# Substitutions in a minibinder against a *Methanohalobium evestigatum* Mrr domain protein

The target was the restriction endonuclease type IV Mrr domain-containing protein from *Methanohalobium evestigatum*.

Target sequence: MNITHQNFESMLWKELLQEVENYYKNRGYHVQRIPGIDTGADLLATLEGVEKVSIKICSREFASVSTVHEVSSAKIYYRCDRAEIINTEPFSKEVELLADVIDVKLINRNELGNIVEKY

Starting binder sequence: MEEREKEREEDKEIKEKVLKKVEEHFERFLKKFREILKDDDDDDDDSEEAREMFLIYREAFFEIKEKLKKYIQ

In silico complex, binder last:
């Protein structure tokens, strides 16, 4: 099988995107996939009367300062209450510190799968 | 006591490293945007959207920088 590294990562990203979308939909959120690449987020999750969340999804790549900047920009653009980054890889100490300082929530994919599905 | 002093110094190093990375990232972002503006002065809808996104990204950056500086202080 000669599935390239790029093809595998694209499949993982699409699977993660769908998983996160389902996660929020199951909790009553209306979820929009954001087309285009210039707004800084991949999903927009809205729980009417409660909150709006901008979400950036990374698979197999480490989140960086650029990632935090992007999702924070989307938060402003879409007038969200908070921003999240969901990733398959560990977060660096630098990204953890930055995200904590500016209130961007960092979530590893394992946290979604392990906790939610035990109902 | 000495372990706590060492830990505080490591925290300061991480904070300064993060601030430097944030500023370097934004300098690269600004350089790229200036090149775009320098080469194209058209007032089409795509240029206005790009300019709006630049302003949003710049606003996000200043919020990040201010919060980070306040935290380090």
């Amino acid at each position: 099988m000669n599935i390239t590294h790029q093809n595998f990562e694209s499949m993982l990203w699409k699977e993660l995107l769908q998983e996160v979308e389902n996660y929020y939909k199951n909790r009553g959120y209306h979820v929009q996939r954001i087309p285009g690449i210039d707004t800084g987020a991949d999903l927009l999750a809205t729980l009417e009367g409660v909150e709006k969340v901008s979400i950036k999804i990374c698979s197999r790549e480490f989140a960086s300062v650029s990632t935090v900047h992007e999702v924070s920009s989307a938060k402003i653009y879409y007038r969200c209450d908070r921003a999240e980054i969901i990733n398959t890889e560990p977060f660096s100490k630098e990204v953890e510190l930055l995200a904590d300082v500016i209130d961007v929530k960092l979530i590893n994919r394992n946290e979604l799968g392990n906790i939610v599905e035990k109902y | 006591m000495e372990e706590r002093e060492k830990e505080r110094e490591e925290d300061k190093e991480i904070k300064e490293k993060v601030l430097k990375k944030v500023e370097e990232h934004f300098e690269r972002f600004l350089k790229k945007f200036r090149e775009i503006l320098k080469d194209d002065d058209d007032d089409d809808d795509d240029s206005e959207e790009a300019r709006e996104m630049f302003l949003i990204y710049r606003e996000a950056f200043f919020e990040i920088k201010e919060k980070l500086k306040k935290y380090i202080q």

All structures described here, and all gains, losses and unchanged outcomes, were computed rather than measured.

## F61Y and K67V

The variant combining binder substitutions F61Y and K67V ranked far worse than the starting design, which remained the incumbent. F61 had rested against target H69, and K67 against target I102. The variant could not be placed reliably on the target, so neither the added hydroxyl nor the shorter, branched side chain could be singled out as the cause.

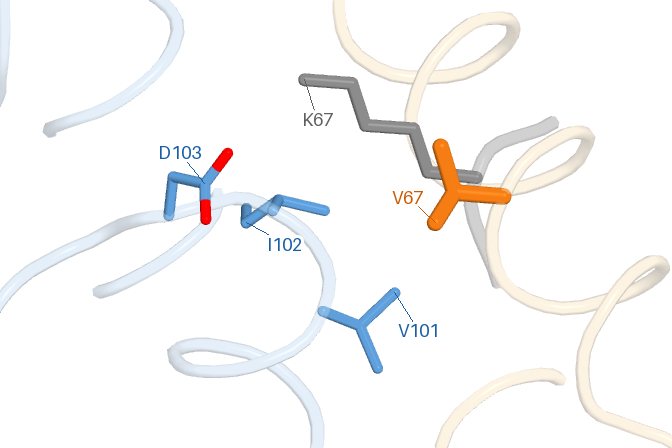
K67V near target V101, I102 and D103, with the old side chain in gray, the new one in orange and target residues in blue. Here and below, any dashes link polar atoms that lie close in one sampled model; the text counts only contacts that most of the models share.

## F29K

F29K was predicted to weaken binding greatly and was dropped. The phenylalanine had no lasting contact with the target, whereas the lysine formed a salt bridge with target E70. Elsewhere, binder V22 left target L98, while binder H25 left target V65 and moved its hydrogen bond from target H69 to S66. These rearrangements may have cost more than the charge pair supplied.

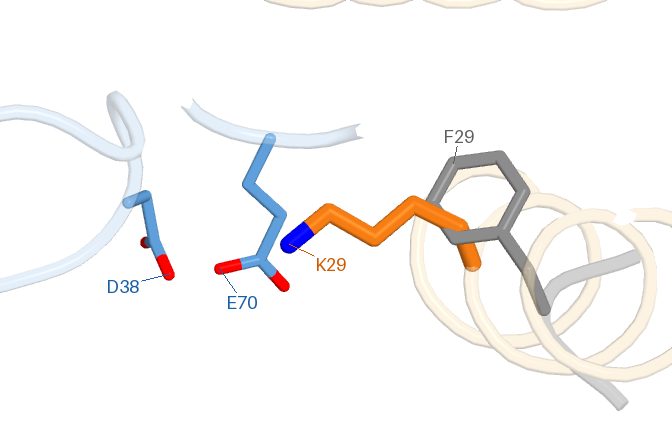
F29K beside target D38 and E70.

## I56E, I64H and K67H

Together, I56E, I64H and K67H were computed to be highly unfavorable, and the incumbent stood. Binder I56 had lain against target S73, I76 and Y77, I64 against target H69 and I102, and K67 against target I102. No trustworthy bound arrangement emerged for the variant. Putting charged or polar groups in place of both isoleucines plausibly spoiled their largely nonpolar contacts.

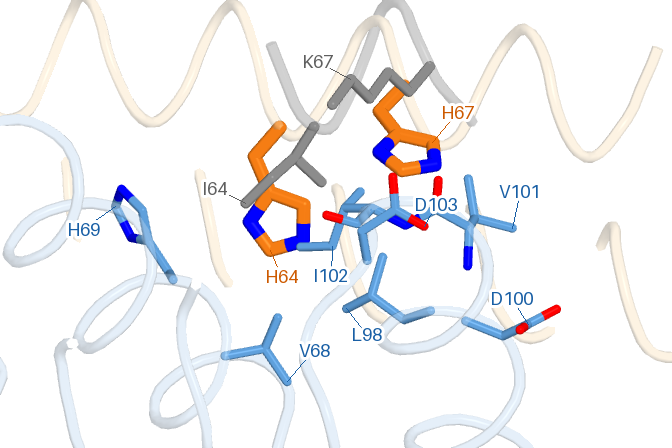
I64H and K67H, with the variant laid onto the earlier design's pose, near target H69, L98, V101 and I102.

## E63V

The E63V variant was expected to be a weaker binder and was set aside. The glutamate had only grazed target I76, and the valine found no consistent partner, although binder K67 gained a salt bridge to target D103. The contacts did not explain the loss; valine's poor helix-forming tendency was one possible reason.

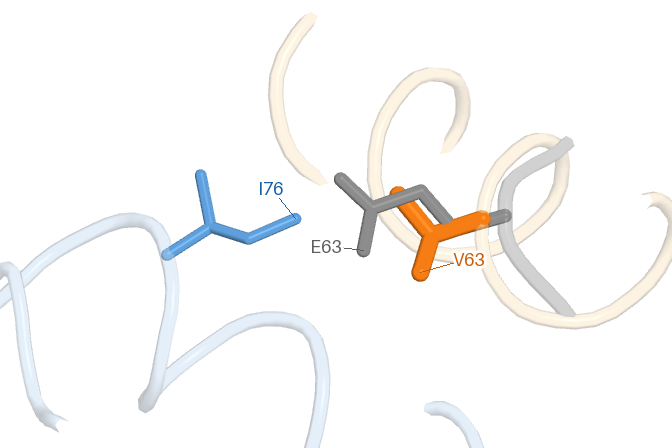
E63V next to target I76.

## K21R

K21R left predicted binding about the same and was not adopted. Lysine and arginine, both long and positively charged, made only glancing contact with target V65 and E94.

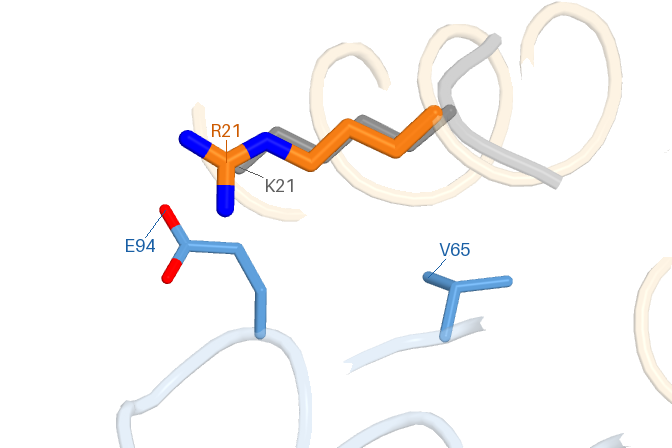
K21R with target V65 and E94.

## I56A, Y57L and A60S

The variant carrying I56A, Y57L and A60S was predicted to bind more tightly and became the incumbent. All three sites lay in the binder's second helix. A56, though smaller, still reached target S73, I76 and Y77. L57 gave up the tyrosine's hydrogen bond to the backbone of target D38 and its contact with target E70, but stayed against target H69 and S73 and added a backbone hydrogen bond to the latter. S60 formed a hydrogen bond with target S72, which alanine's methyl group could not do.

The first helix adjusted too, with binder V22 moving from target V65 and L98 to H69. Smaller side chains may have let the binder settle better against the target helix, but no single substitution could be credited.

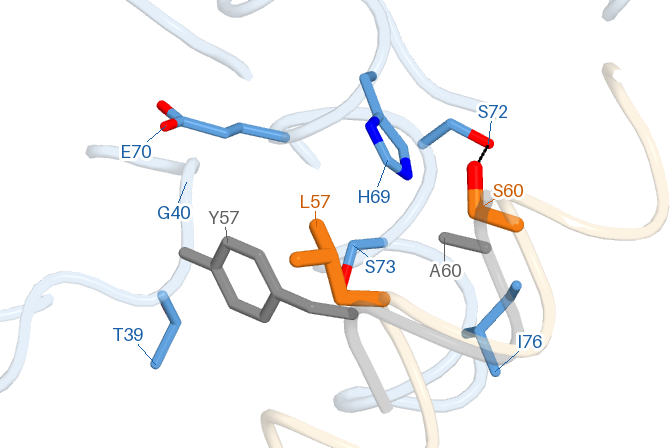
Y57L and A60S among target residues including H69, E70, S72 and S73.

## F29K and E49T

Adding F29K and E49T gave a design that ranked better, and both were carried forward. Unlike the phenylalanine, K29 engaged the target, forming salt bridges with D38 and E70. Binder position 49 stayed peripheral, brushing target Y77 but no longer I37. Binder F61 gained contact with target H69, while binder K17 lost its salt bridge to target E94.

F29K alone had ranked far worse in the starting design. The remodelled second helix may have made this acidic patch more accessible to the lysine, or E49T may have contributed; the variant did not separate these explanations.

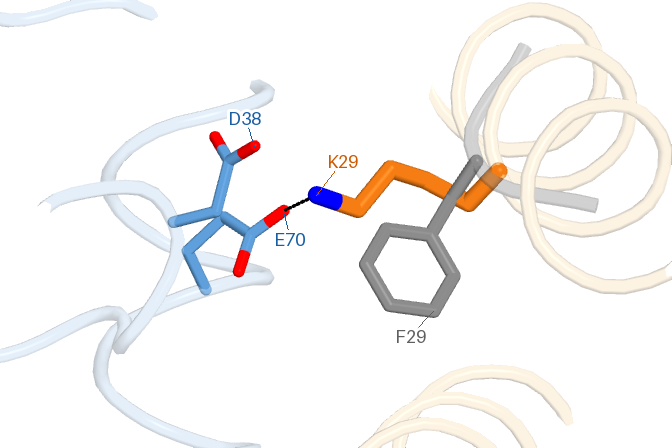
F29K and the target's D38 and E70.

## F26Y

F26Y was computed to be roughly neutral, leaving the incumbent in place. Neither ring at this first-helix position kept contact with the target, so the hydroxyl apparently added nothing to the interface.

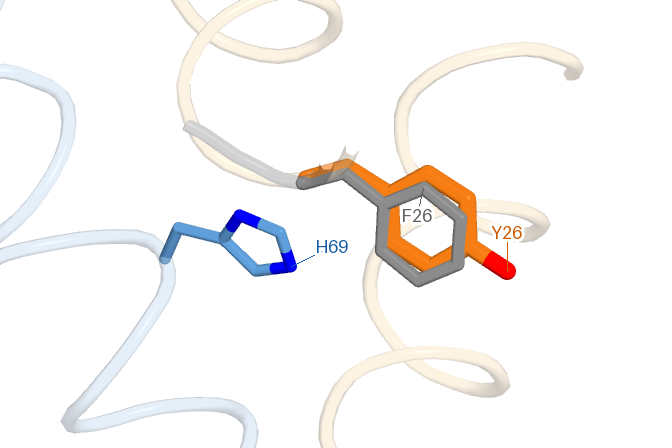
F26Y in the vicinity of target H69.

## I64S and K70A

With I64S and K70A, the binder was predicted to bind far more weakly, and both were discarded. I64 had nestled against target H69, L98 and I102, which serine scarcely reached, and binder F61 also lost contact with target H69. Position 70 had no stable target partner before or after. Lost hydrophobic packing at 64 was the likelier cause, though K70A could not be excluded.

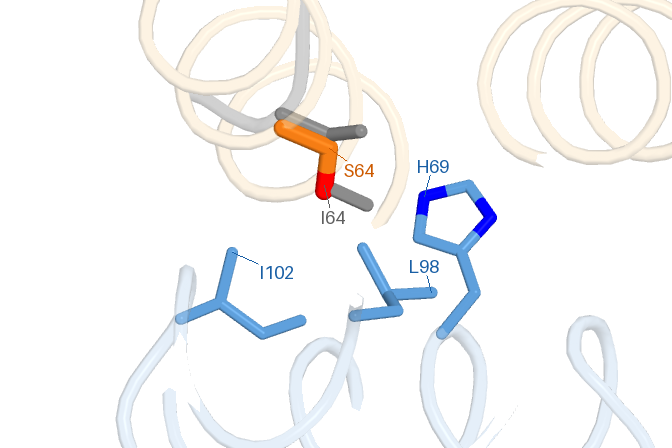
I64S facing target H69, L98 and I102.

## L68I

The L68I variant ranked about level with the incumbent and was not kept. Both isomers leaned on target V101, suggesting that this nonpolar contact tolerated either branching pattern.

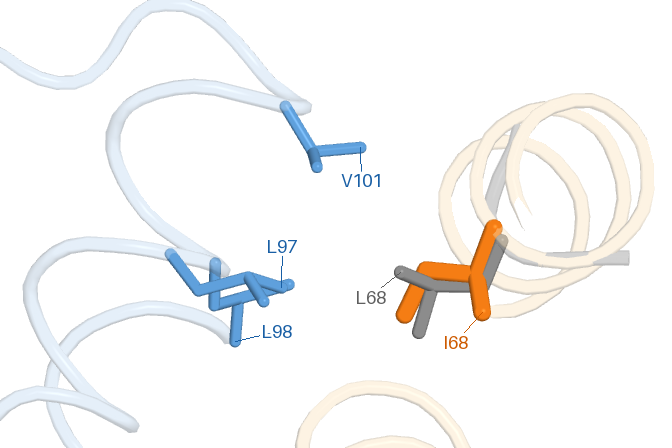
L68I near target L97, L98 and V101.

## K17H

K17H made no appreciable difference to predicted binding, so the lysine stayed. Histidine formed a hydrogen bond with target E94, which the lysine had only skimmed. A polar bond at a protein surface competes with water, which may be why it brought no net benefit.

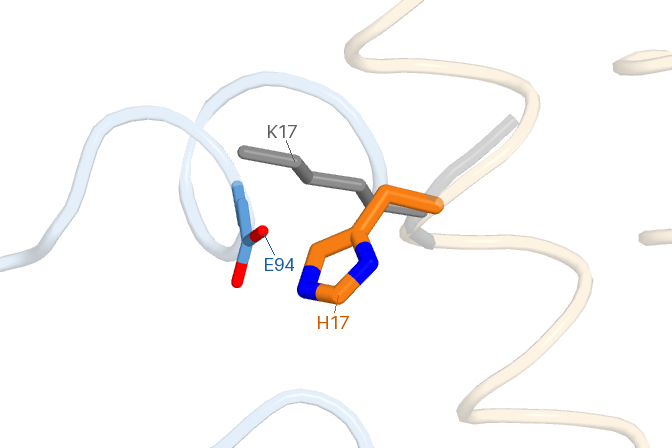
K17H beside target E94.

## D11T

D11T was predicted to strengthen binding, and this variant became the incumbent. Both aspartate and threonine, early in the first helix, only just reached target L97, but binder Y71 now packed against that leucine. Removing a negative charge beside a nonpolar patch may have helped the tyrosine settle there, making the benefit partly indirect.

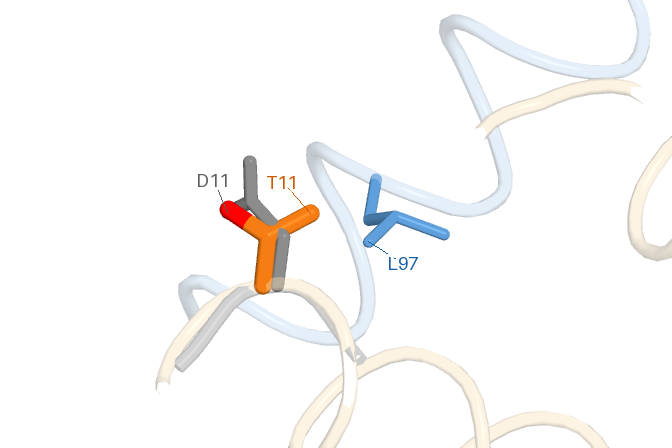
D11T next to target L97.

## K17V, M53F and I64S

The combination of K17V, M53F and I64S ranked worse and was rejected. V17 remained marginal to target E94, and F53 lay against target T39 and Y77 as the methionine had. S64, however, lost target H69 and retained only faint contact with L98 and I102. That loss was the most evident suspect, although the three effects were not separated.

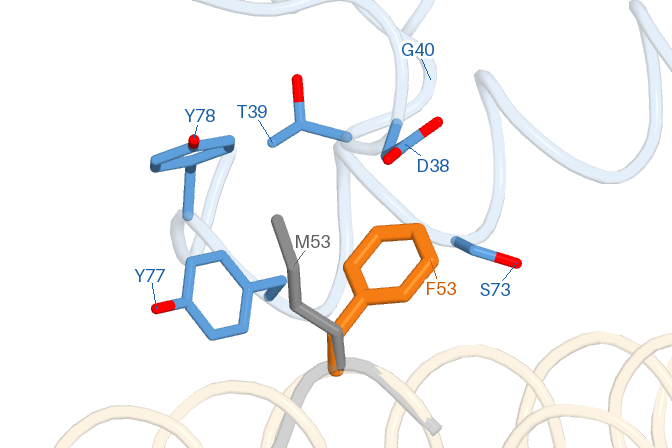
M53F among target residues including T39, S73, Y77 and Y78.

## F26Y and I64S

Pairing F26Y with I64S was computed to be unfavorable, and the incumbent held. Position 26 stayed away from the target, while serine again fell short of the isoleucine's packing against target H69, L98 and I102. New hydrogen bonds from binder H25 and S60 to target H69 evidently did not compensate. Since F26Y had been neutral earlier, I64S probably accounted for the decline.

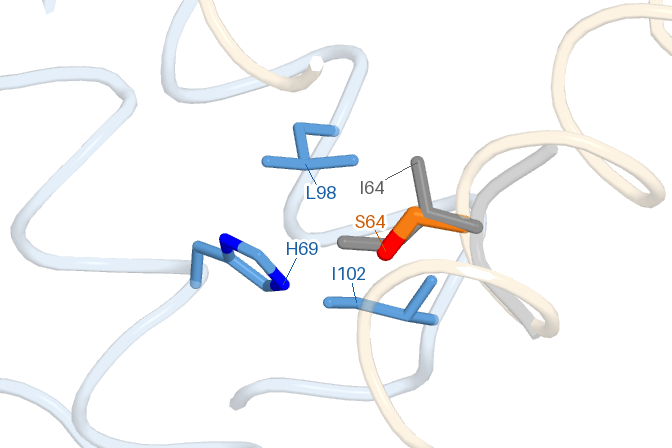
I64S with target H69, L98 and I102.

## K21E and F26Y

The variant with K21E and F26Y was expected to bind about as well as the incumbent and was not taken up. E21 kept the lysine's contact with target V65 but lost its packing and salt bridge with target E94; Y26 remained uninvolved. Binder K17 took over the salt bridge, which may have cushioned the charge reversal.

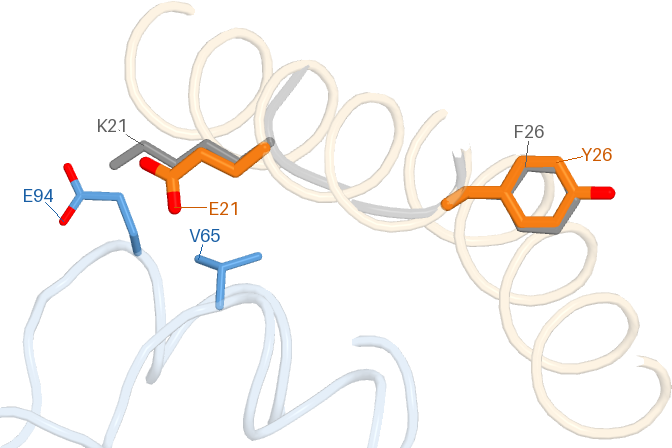
K21E and F26Y, shown with target V65 and E94.

## K17R and E52D

K17R with E52D left the ranking essentially unchanged, and neither was retained. Arginine turned a slight contact with target E94 into a salt bridge, while the shorter D52 still lay against target Y77. As with K17H, a closer polar link from position 17 brought no evident predicted gain.

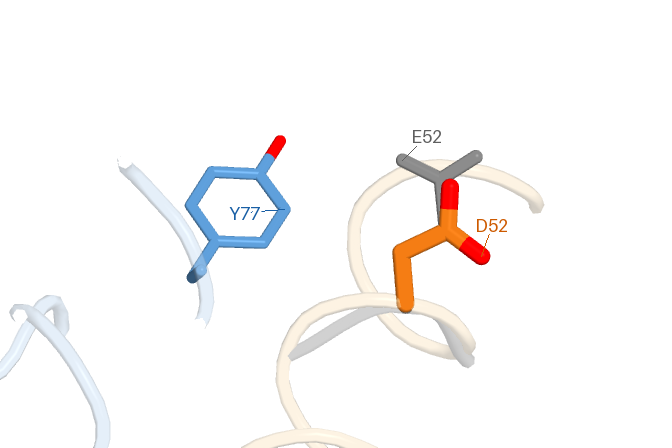
E52D beside target Y77.

## F26Y

F26Y alone, now in the incumbent carrying D11T, again ranked about the same and was left out. Neither ring engaged the target, although binder K32 gained a salt bridge to target D38. This reinforced the inference that serine had been the liability when F26Y was paired with I64S.

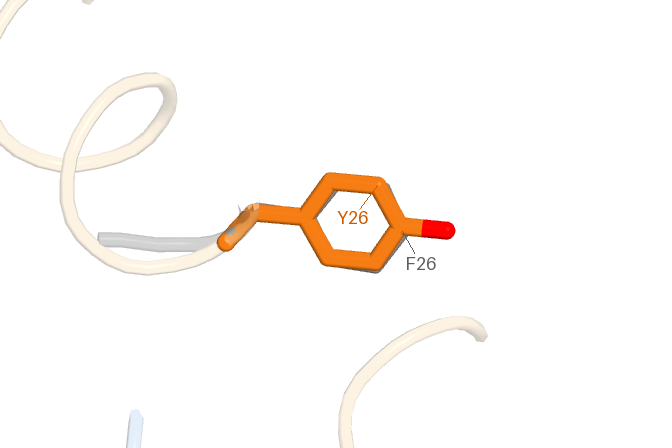
F26Y, with no target residue close enough to be drawn.

## H25R

H25R was predicted to weaken binding, so the histidine stayed. From the first helix, H25 had touched target S66, H69 and E70 and hydrogen-bonded to S66 and E70. Arginine kept the S66 bond and formed a salt bridge with E70, but left H69. Binder F61 also lost target H69, and binder Y71 lost target L97. The compact ring seemed to fit this site better than a long, flexible cation.

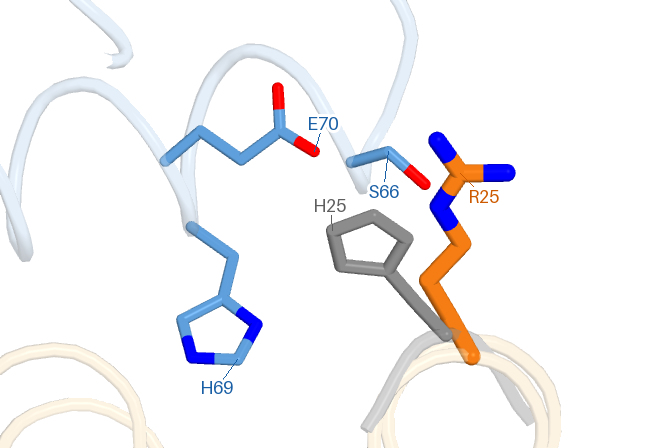
H25R among target S66, H69 and E70.

## V22F

The V22F variant was expected to be a much weaker binder and was discarded. Phenylalanine kept the valine's contact with target H69 and added V65. Farther along the first helix, however, binder I14 lost target K93 and L97, and binder V18 exchanged target V65 for L97. The bulky ring may have gained its local contact by levering the helix out of position.

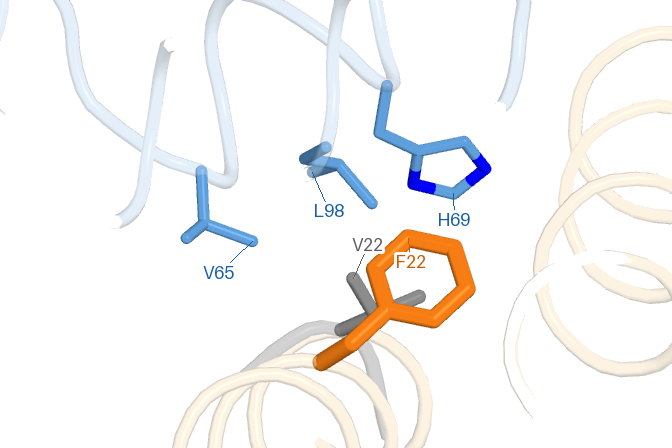
V22F near target V65, H69 and L98.

## The final design

The best design was the incumbent established by D11T, which also carried F29K, E49T, I56A, Y57L and A60S. It ranked far better than the starting design, and its interface was predicted with confidence.

Final binder sequence: MEEREKEREETKEIKEKVLKKVEEHFERKLKKFREILKDDDDDDDDSETAREMFLALRESFFEIKEKLKKYIQ

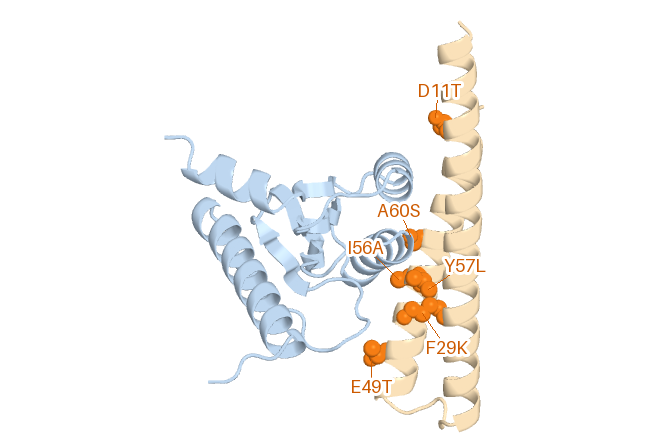
The whole final complex, with the target in pale blue, the binder in pale orange and side chains that differ from the start as orange spheres.

## What the predictions favored

The predictions favored nonpolar side chains over the target patch formed by V65, L97, L98, V101 and I102. Binder I14, V18, I64, L68 and Y71 covered it, with Y71 also hydrogen-bonding to target D100. The case for a substantial hydrophobic residue was clearest at 64, where every variant with a polar replacement ranked worse. Position 68 accepted leucine or isoleucine, and nearby position 11 did better with threonine than aspartate.

Along the target helix from S66 to Y77, fit appeared to matter more than size. Binder V22, H25, L57 and F61 surrounded target H69, with a small nonpolar residue preferred at 22 and histidine at 25. A56, L57 and the hydrogen-bonding S60 were favored as a set. K29, opposite target E70, was favored only in a design that also held that set and T49.

Changing the polar links from binder positions 17 and 21 to target E94 offered little. The predictions argued against aromatic bulk at 22, arginine at 25, valine at 63, serine at 64 and the pairing of F61Y with K67V, and more generally against gaining a salt bridge at the expense of existing packing.